User: A glycine, with no side chain to cover it, sits in an acidic helix of my target, a bacterial GDSL-type esterase/lipase family protein. How does this nanobody meet that surface?

Target: MIVLQGINDMIHDPRTKDPALFAAGYREFVARLHAKGIKVIGATITPIKGWSGYDEQLETTRQGINEFVRTSGVFDAVVDFDKAIQDPADPLKIKPEFDAGDHLHPSDAGNAALAAAVDLGTL

Starting nanobody: EVQLVESGGGLVQAGGSLRLSCVASGITIGNYFGAWYRQPPGNERDWVATIGEGYIGYADSVKGRFTVSRDNAKNTLYLQMNSLEPEDTATYYCWDARGTIWGQGTLVTVSS

Predicted starting complex, target first:
Amino acid sequence: MIVLQGINDMIHDPRTKDPALFAAGYREFVARLHAKGIKVIGATITPIKGWSGYDEQLETTRQGINEFVRTSGVFDAVVDFDKAIQDPADPLKIKPEFDAGDHLHPSDAGNAALAAAVDLGTL
Amino acid sequence: EVQLVESGGGLVQAGGSLRLSCVASGITIGNYFGAWYRQPPGNERDWVATIGEGYIGYADSVKGRFTVSRDNAKNTLYLQMNSLEPEDTATYYCWDARGTIWGQGTLVTVSS
Repeated sequence: MIVLQGINDMIHDPRTKDPALFAAGYREFVARLHAKGIKVIGATITPIKGWSGYDEQLETTRQGINEFVRTSGVFDAVVDFDKAIQDPADPLKIKPEFDAGDHLHPSDAGNAALAAAVDLGTL
Repeated sequence: EVQLVESGGGLVQAGGSLRLSCVASGITIGNYFGAWYRQPPGNERDWVATIGEGYIGYADSVKGRFTVSRDNAKNTLYLQMNSLEPEDTATYYCWDARGTIWGQGTLVTVSS
């Protein structure tokens, strides 16, 4: 069982300009893991507004990837990491207590919240 | 099966306006994210505008000139394009994250 979150691919892979290519990569990767008998949990990408590398194109890619993760039916299970640590006052941001301070990486409390979301979503 | 059909493209003079439509079948777009992209001749596809649950965003190059909207009763995504410039010349596509498909696109040519 593998939890798959694409935040590093979204930030660093030039193909994130085209969300259809990113979604196709998910389909292919999951198919290869299933051929090996491995179950895959799809995780939504956590909020990034306020991060030094943030722009609205990156946000629209994140929104499109998260819609695919939530709705595509490709994964064996889904865990909504985005919802687990988002700020209710501004859901595009990580909640302050869950933010390591850069609007991208979770704090220790944030990582604990993500771990708890996995336990609830997969059981 | 999800299908997307773009329409409303054409030839327009600089400063003009066009309204693009994207009709979806196999999905109700009112419950899902919708986006517009464009591909200028000989170039990569670029993001233009996005509308979803509680989110509307625009590329800097079109902000203030373009408006994305949707009509749930008609299952249609719209792009209103005002103050068109020659740099807006491209094939325009809508995209649906649920089905990960592109439509066939509609060509917009802005002359000046």

Reply: The structures and binding effects here are all model predictions, not experimental findings. Numbering runs sequentially along each chain, without antibody conventions.

That glycine is the target's Gly64, covered by the binder's Phe33 in CDR1 and Trp95 in CDR3. Along the same helix, binder Trp47 and Thr50 hydrogen-bond to target Thr60, and binder Tyr55 in CDR2 rests against target Glu59 and Gln63. Each design is compared with its parent, the best so far.

User: Verdict on F33L, Y55D and A97G?

Reply: Predicted to be severely detrimental, with no reliable pose. Two aromatic rings go, as does the CDR3 methyl group touching target Glu67. Asp55 may also be repelled by target Glu59, but the effects cannot be separated.

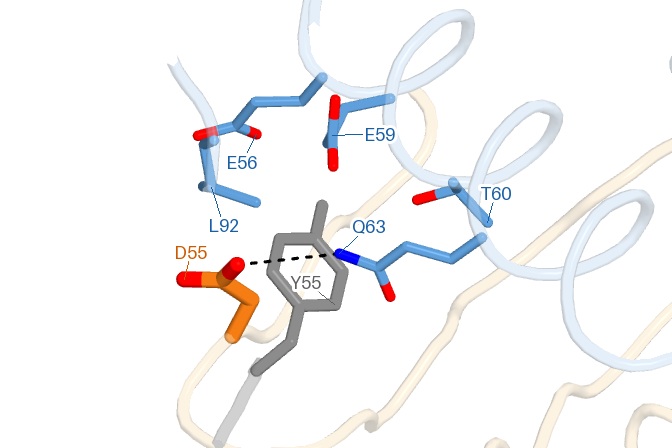
Y55D near target Glu56, Glu59 and Gln63, with the old side chain gray, the new one orange and target residues blue. The close-ups each come from a single predicted structure, whose polar contacts are dashed; the text counts only contacts that most of the models share.

User: What are F33L, G57I and Y58W likely to do to binding?

Reply: Likely diminish it greatly, and the placement becomes uncertain. Leucine may not replace the ring's coverage of target Gln63, Gly64 and Glu67. The other changes add bulk to CDR2 where it only grazed target Glu56.

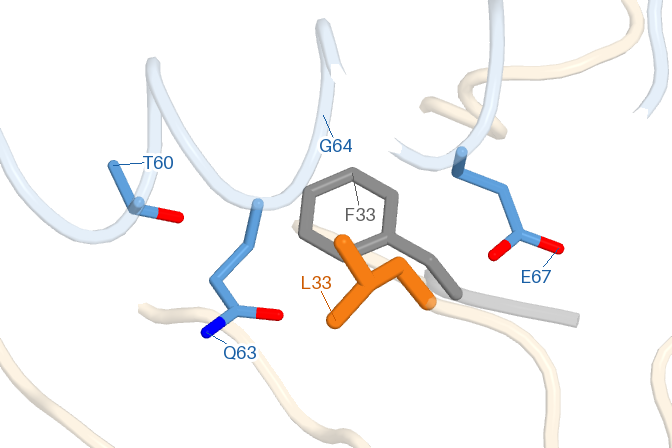
F33L laid onto the parent's pose, near target Gln63, Gly64 and Glu67.

User: If we swap in Y32R, does the binder hold on any differently?

Reply: Not really; predicted binding is about the same, so the parent stays. In CDR1, Tyr32 hardly reached target Glu67, while arginine forms a salt bridge with it. Binder Thr100 loses contact with target Phe68, which may offset that gain.

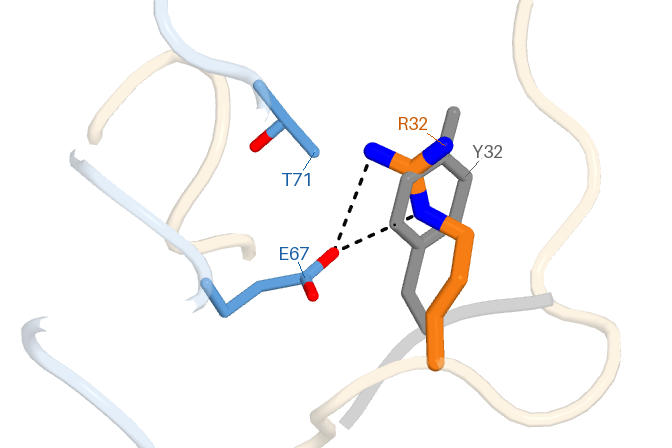
Y32R beside target Glu67 and Thr71.

User: What happens to affinity with F33L, T50Q and Y55M?

Reply: Predicted affinity falls steeply, and no dependable pose emerges. Both rings become aliphatic, and CDR2 gives up the threonine hydroxyl that bonded to target Thr60. Any of these could contribute.

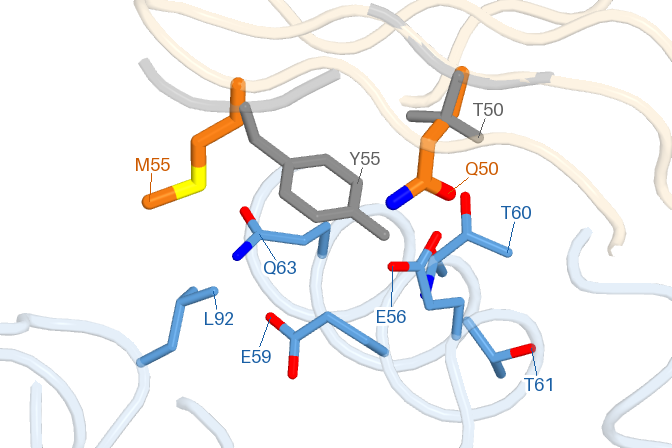
Y55M and T50Q laid onto the parent's pose, near target Glu59, Thr60 and Gln63.

User: Verdict on F33Y, T50Q and T100Q?

Reply: Detrimental, by prediction. The binder shifts: Tyr33 retains only target Glu67, Gln50 lies against target Pro19 instead of Thr60, and Gln100 in CDR3 trades target Ala23 and Phe68 for Arg27. New hydrogen bonds from binder Tyr37 apparently do not compensate.

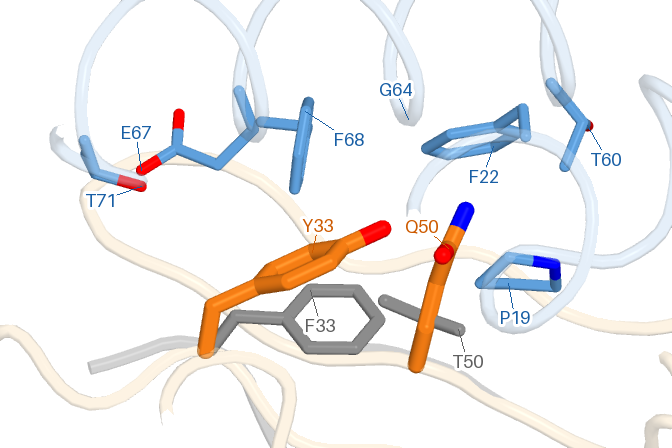
F33Y and T50Q near target Pro19, Thr60 and Glu67, with the parent laid onto the new pose.

User: What are Y32R, F33Q and R98E likely to do?

Reply: Likely diminish binding, leaving the pose unresolved. Y32R was neutral alone, so suspicion falls on the polar replacement for Phe33 or the charge reversal in CDR3, where Arg98 skimmed target Arg27, Thr71 and Ser72.

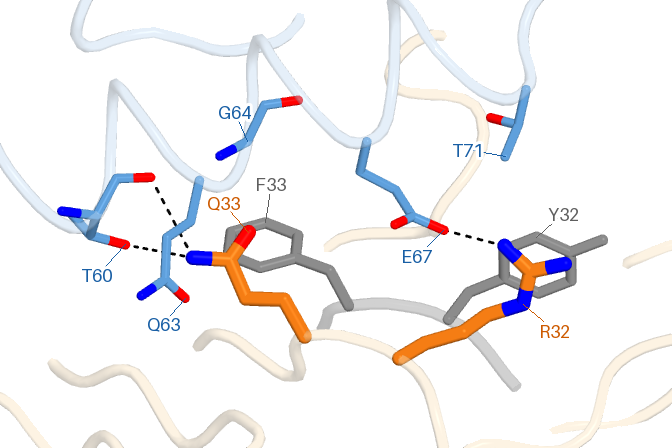
F33Q and Y32R near target Gln63, Gly64 and Glu67.

User: Does Y55F alter the binder's hold?

Reply: Yes, it is predicted to hold on far better, and this becomes the parent. The ring keeps target Glu59 and Gln63 and adds Glu56 and Leu92. Removing the hydroxyl probably lets it settle against their nonpolar carbons without burying a polar group. The backbone of binder Glu53 also gains a hydrogen bond to target Gln63.

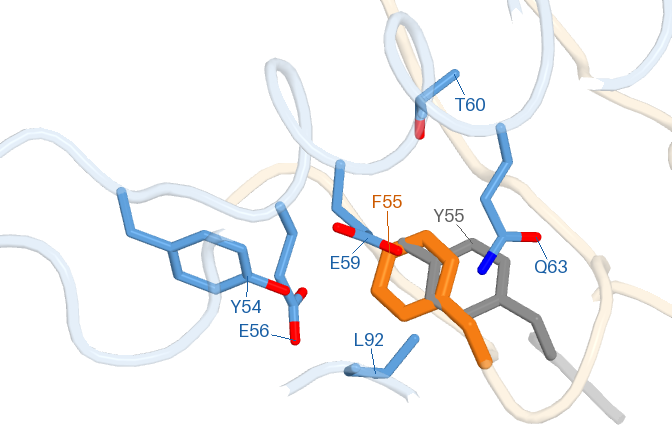
Y55F among target Glu56, Glu59, Gln63 and Leu92.

User: What happens to affinity with F55G?

Reply: Modelled affinity drops sharply, and there is no convincing pose. This single change removes the ring that lay against target Glu56, Glu59, Gln63 and Leu92, suggesting that it anchors the binder.

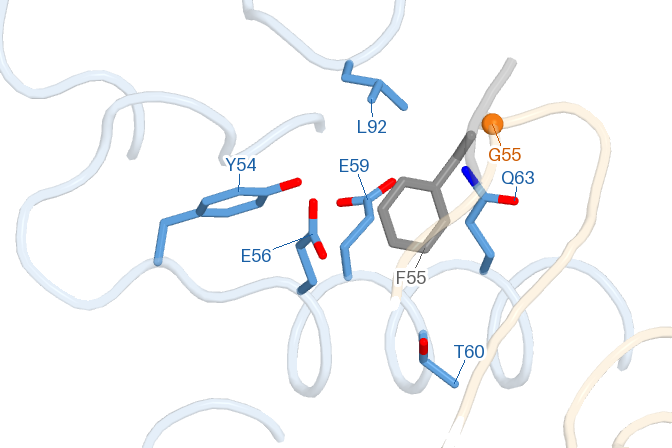
F55G laid onto the parent's pose, near target Glu56, Glu59, Gln63 and Leu92.

User: Verdict on T50A, E53D and F55L?

Reply: Strongly detrimental in the model. Ala50 still touches target Thr60 but cannot hydrogen-bond to it, and Asp53 loses the backbone bond to target Gln63. Leu55 no longer reaches target Glu56 or Leu92, so hydrophobicity alone may not suffice there.

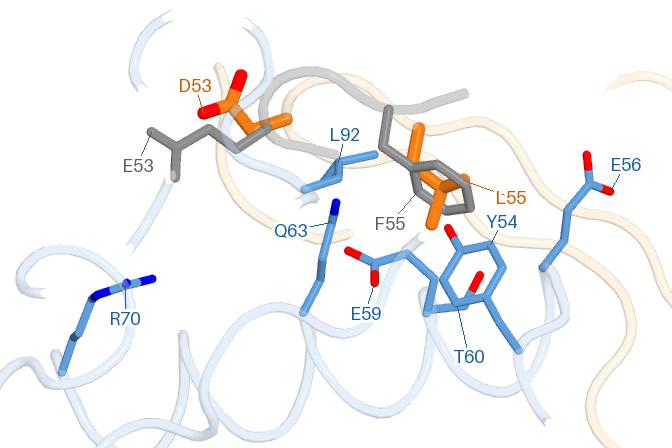
F55L and E53D near target Glu56, Glu59, Gln63 and Leu92.

User: What are F33Y, T50P and G54R likely to do?

Reply: Likely weaken binding considerably. The binder slides, taking Tyr33 toward target Pro19, Phe22 and Phe68. Pro50 and binder Trp47 both lack the former hydrogen bonds to target Thr60. Position 54 in CDR2, once at the fringe of target Leu92, now just brushes Glu67.

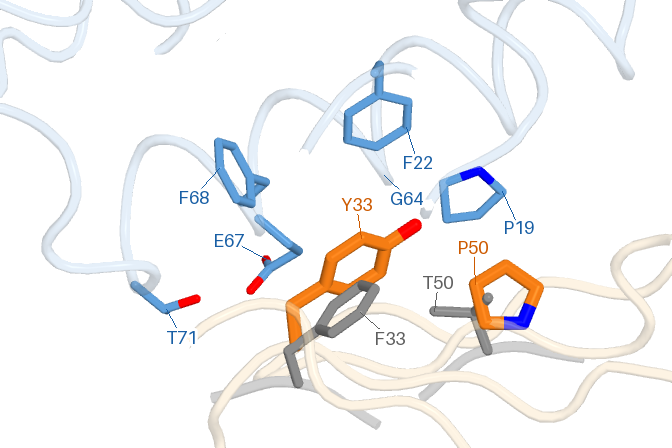
F33Y and T50P near target Pro19, Phe22 and Phe68, with the parent laid onto the new pose.

User: With Y32R, G54N and T100D, does it hold on differently?

Reply: Yes, the predicted hold improves, making this the parent. Arg32 forms a salt bridge with target Glu67, and Asn54 meets target Pro91. Asp100 gives up target Ala23 but keeps Phe68 and pairs with Arg27. Matching charges plausibly helps, though no single change can take the credit, and Y32R alone was neutral earlier.

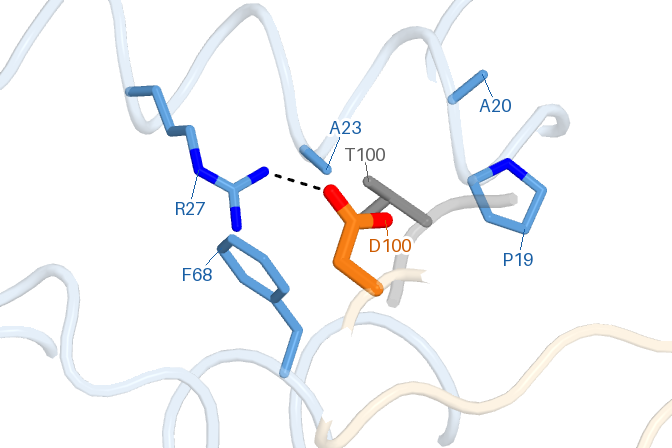
T100D near target Ala23, Arg27 and Phe68.

User: What happens to affinity with F33T, N54I and D100Q?

Reply: Computed affinity falls. Thr33 hydrogen-bonds to target Glu67 but leaves Gln63 and Gly64, while Gln100 returns to target Ala23 without the Arg27 salt bridge. Ile54 adds contact with target Leu92, seemingly too little to make up the difference.

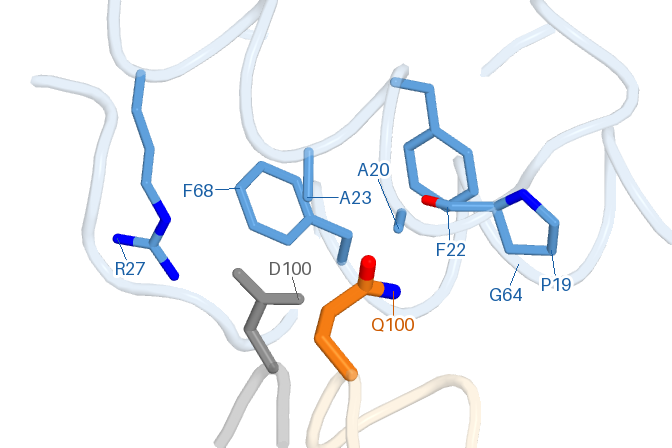
D100Q near target Ala23, Arg27 and Phe68.

User: Verdict on R32P, F33W and G57S?

Reply: Predicted to be very detrimental, with a different pose. Pro32 cannot pair with target Glu67, and Ser57 scarcely reaches target Thr60. Trp33 spreads over target Pro19, Phe22 and Phe68 and bonds to the Gly64 backbone, but may be too large for the original arrangement.

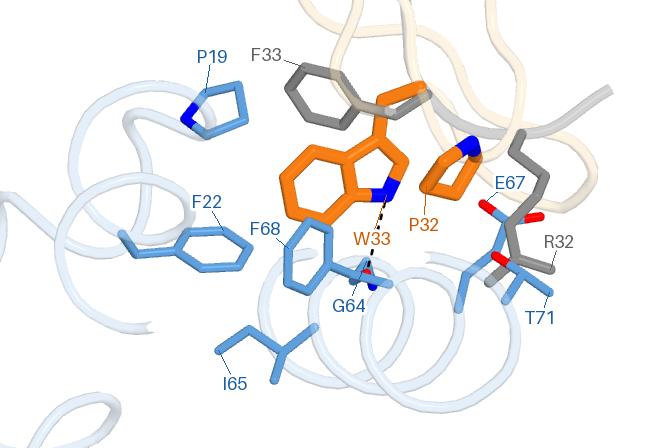
F33W and R32P near target Pro19, Gly64 and Glu67, with the parent laid onto the new pose.

User: What are R32G, G52A and F55S likely to do?

Reply: Likely reduce binding greatly. The pose shifts, and Gly32 has no salt bridge to target Glu67. Ala52 in CDR2 gains packing against target Gln63, but Ser55 retains only target Thr60, to which it hydrogen-bonds. That is probably a poor substitute for the ring's broad contact.

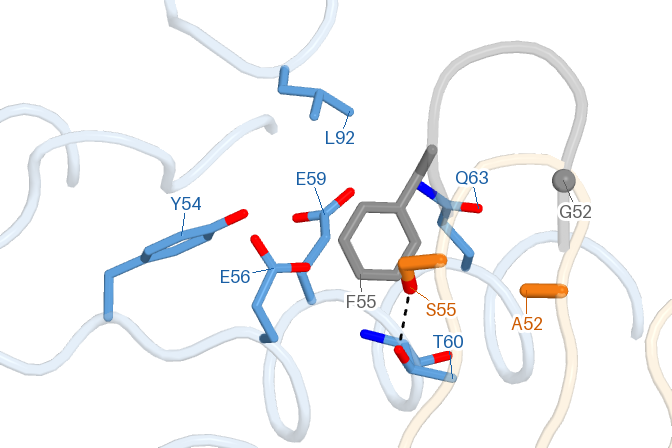
F55S and G52A near target Glu59, Thr60 and Gln63.

User: Do F33K, F55Y and D100V alter the hold?

Reply: Yes, it is expected to loosen drastically, with no trustworthy pose. Lysine replaces the ring over target Gly64, and valine cannot pair with target Arg27. Position 55 also regains the hydroxyl whose removal helped earlier.

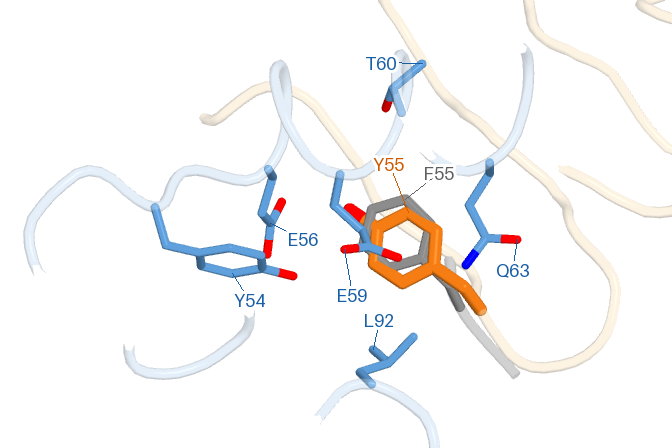
F55Y near target Glu56, Glu59, Gln63 and Leu92.

User: What happens to affinity with G34H, G52S and G99Y?

Reply: Predicted affinity rises, and this becomes the parent. Gly52 hardly met target Gln63, whereas serine's small hydroxyl hydrogen-bonds to it, a plausible source of the gain. Positions 34 in CDR1 and 99 in CDR3 make no consistent target contact before or after, so contacts cannot reveal their share.

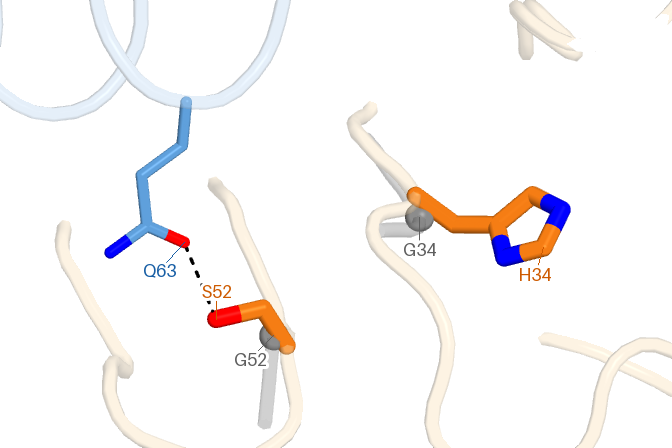
G52S and G34H, with target Gln63.

User: Verdict on S52E, N54S and G57R?

Reply: Highly detrimental as modelled, with the placement in doubt. In the parent, both Ser52 and Asn54 hydrogen-bond to target Gln63, and both are replaced. Glu52 brings negative charge toward an acidic helix, while Arg57 may crowd the space by target Glu56.

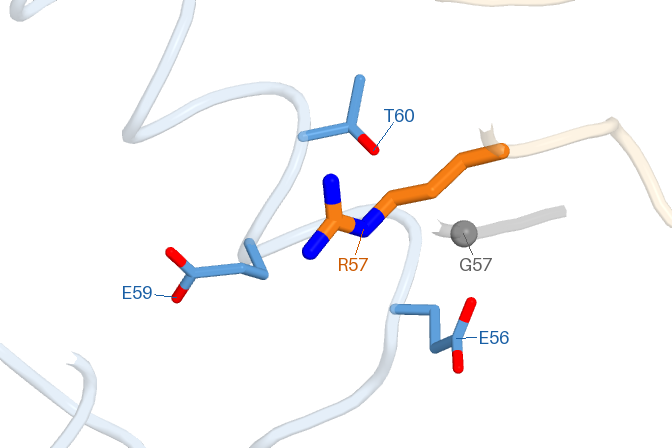
G57R near target Glu56, Glu59 and Thr60.

User: Which design comes out best overall?

Reply: The one carrying Y32R, G34H, G52S, G54N, Y55F, G99Y and T100D. It is predicted to bind far better than the start, with a confidently modelled interface.

Final nanobody: EVQLVESGGGLVQAGGSLRLSCVASGITIGNRFHAWYRQPPGNERDWVATISENFIGYADSVKGRFTVSRDNAKNTLYLQMNSLEPEDTATYYCWDARYDIWGQGTLVTVSS

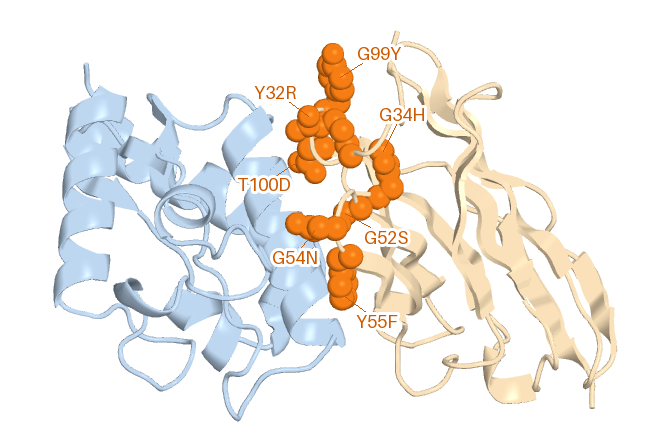
The whole final complex, with the target pale blue, the binder pale orange and side chains that differ from the start as orange spheres.

User: What does this target want from a binder?

Reply: The predictions favor hydrophobic rings against its helix, with polar partners around them. The clearest preference is binder Phe55, against target Glu56, Glu59, Thr60 and Gln63. Binder Phe33 and Trp95 cover target Gly64, while binder Trp47 and Thr50 hydrogen-bond to Thr60. Small polar side chains at binder positions 52 and 54 suit target Gln63.

Around the edge, the favored design pairs binder Arg32, Arg45, Lys63 and Asp100 with target Glu67, Asp18, Glu56 and Arg27, respectively, though an added salt bridge does not guarantee a gain.

The predictions argue against removing the ring at binder position 55 or restoring its hydroxyl. They also discourage replacing Phe33 or Thr50 and enlarging Gly57, although those changes appear only in combinations, so their individual costs remain uncertain.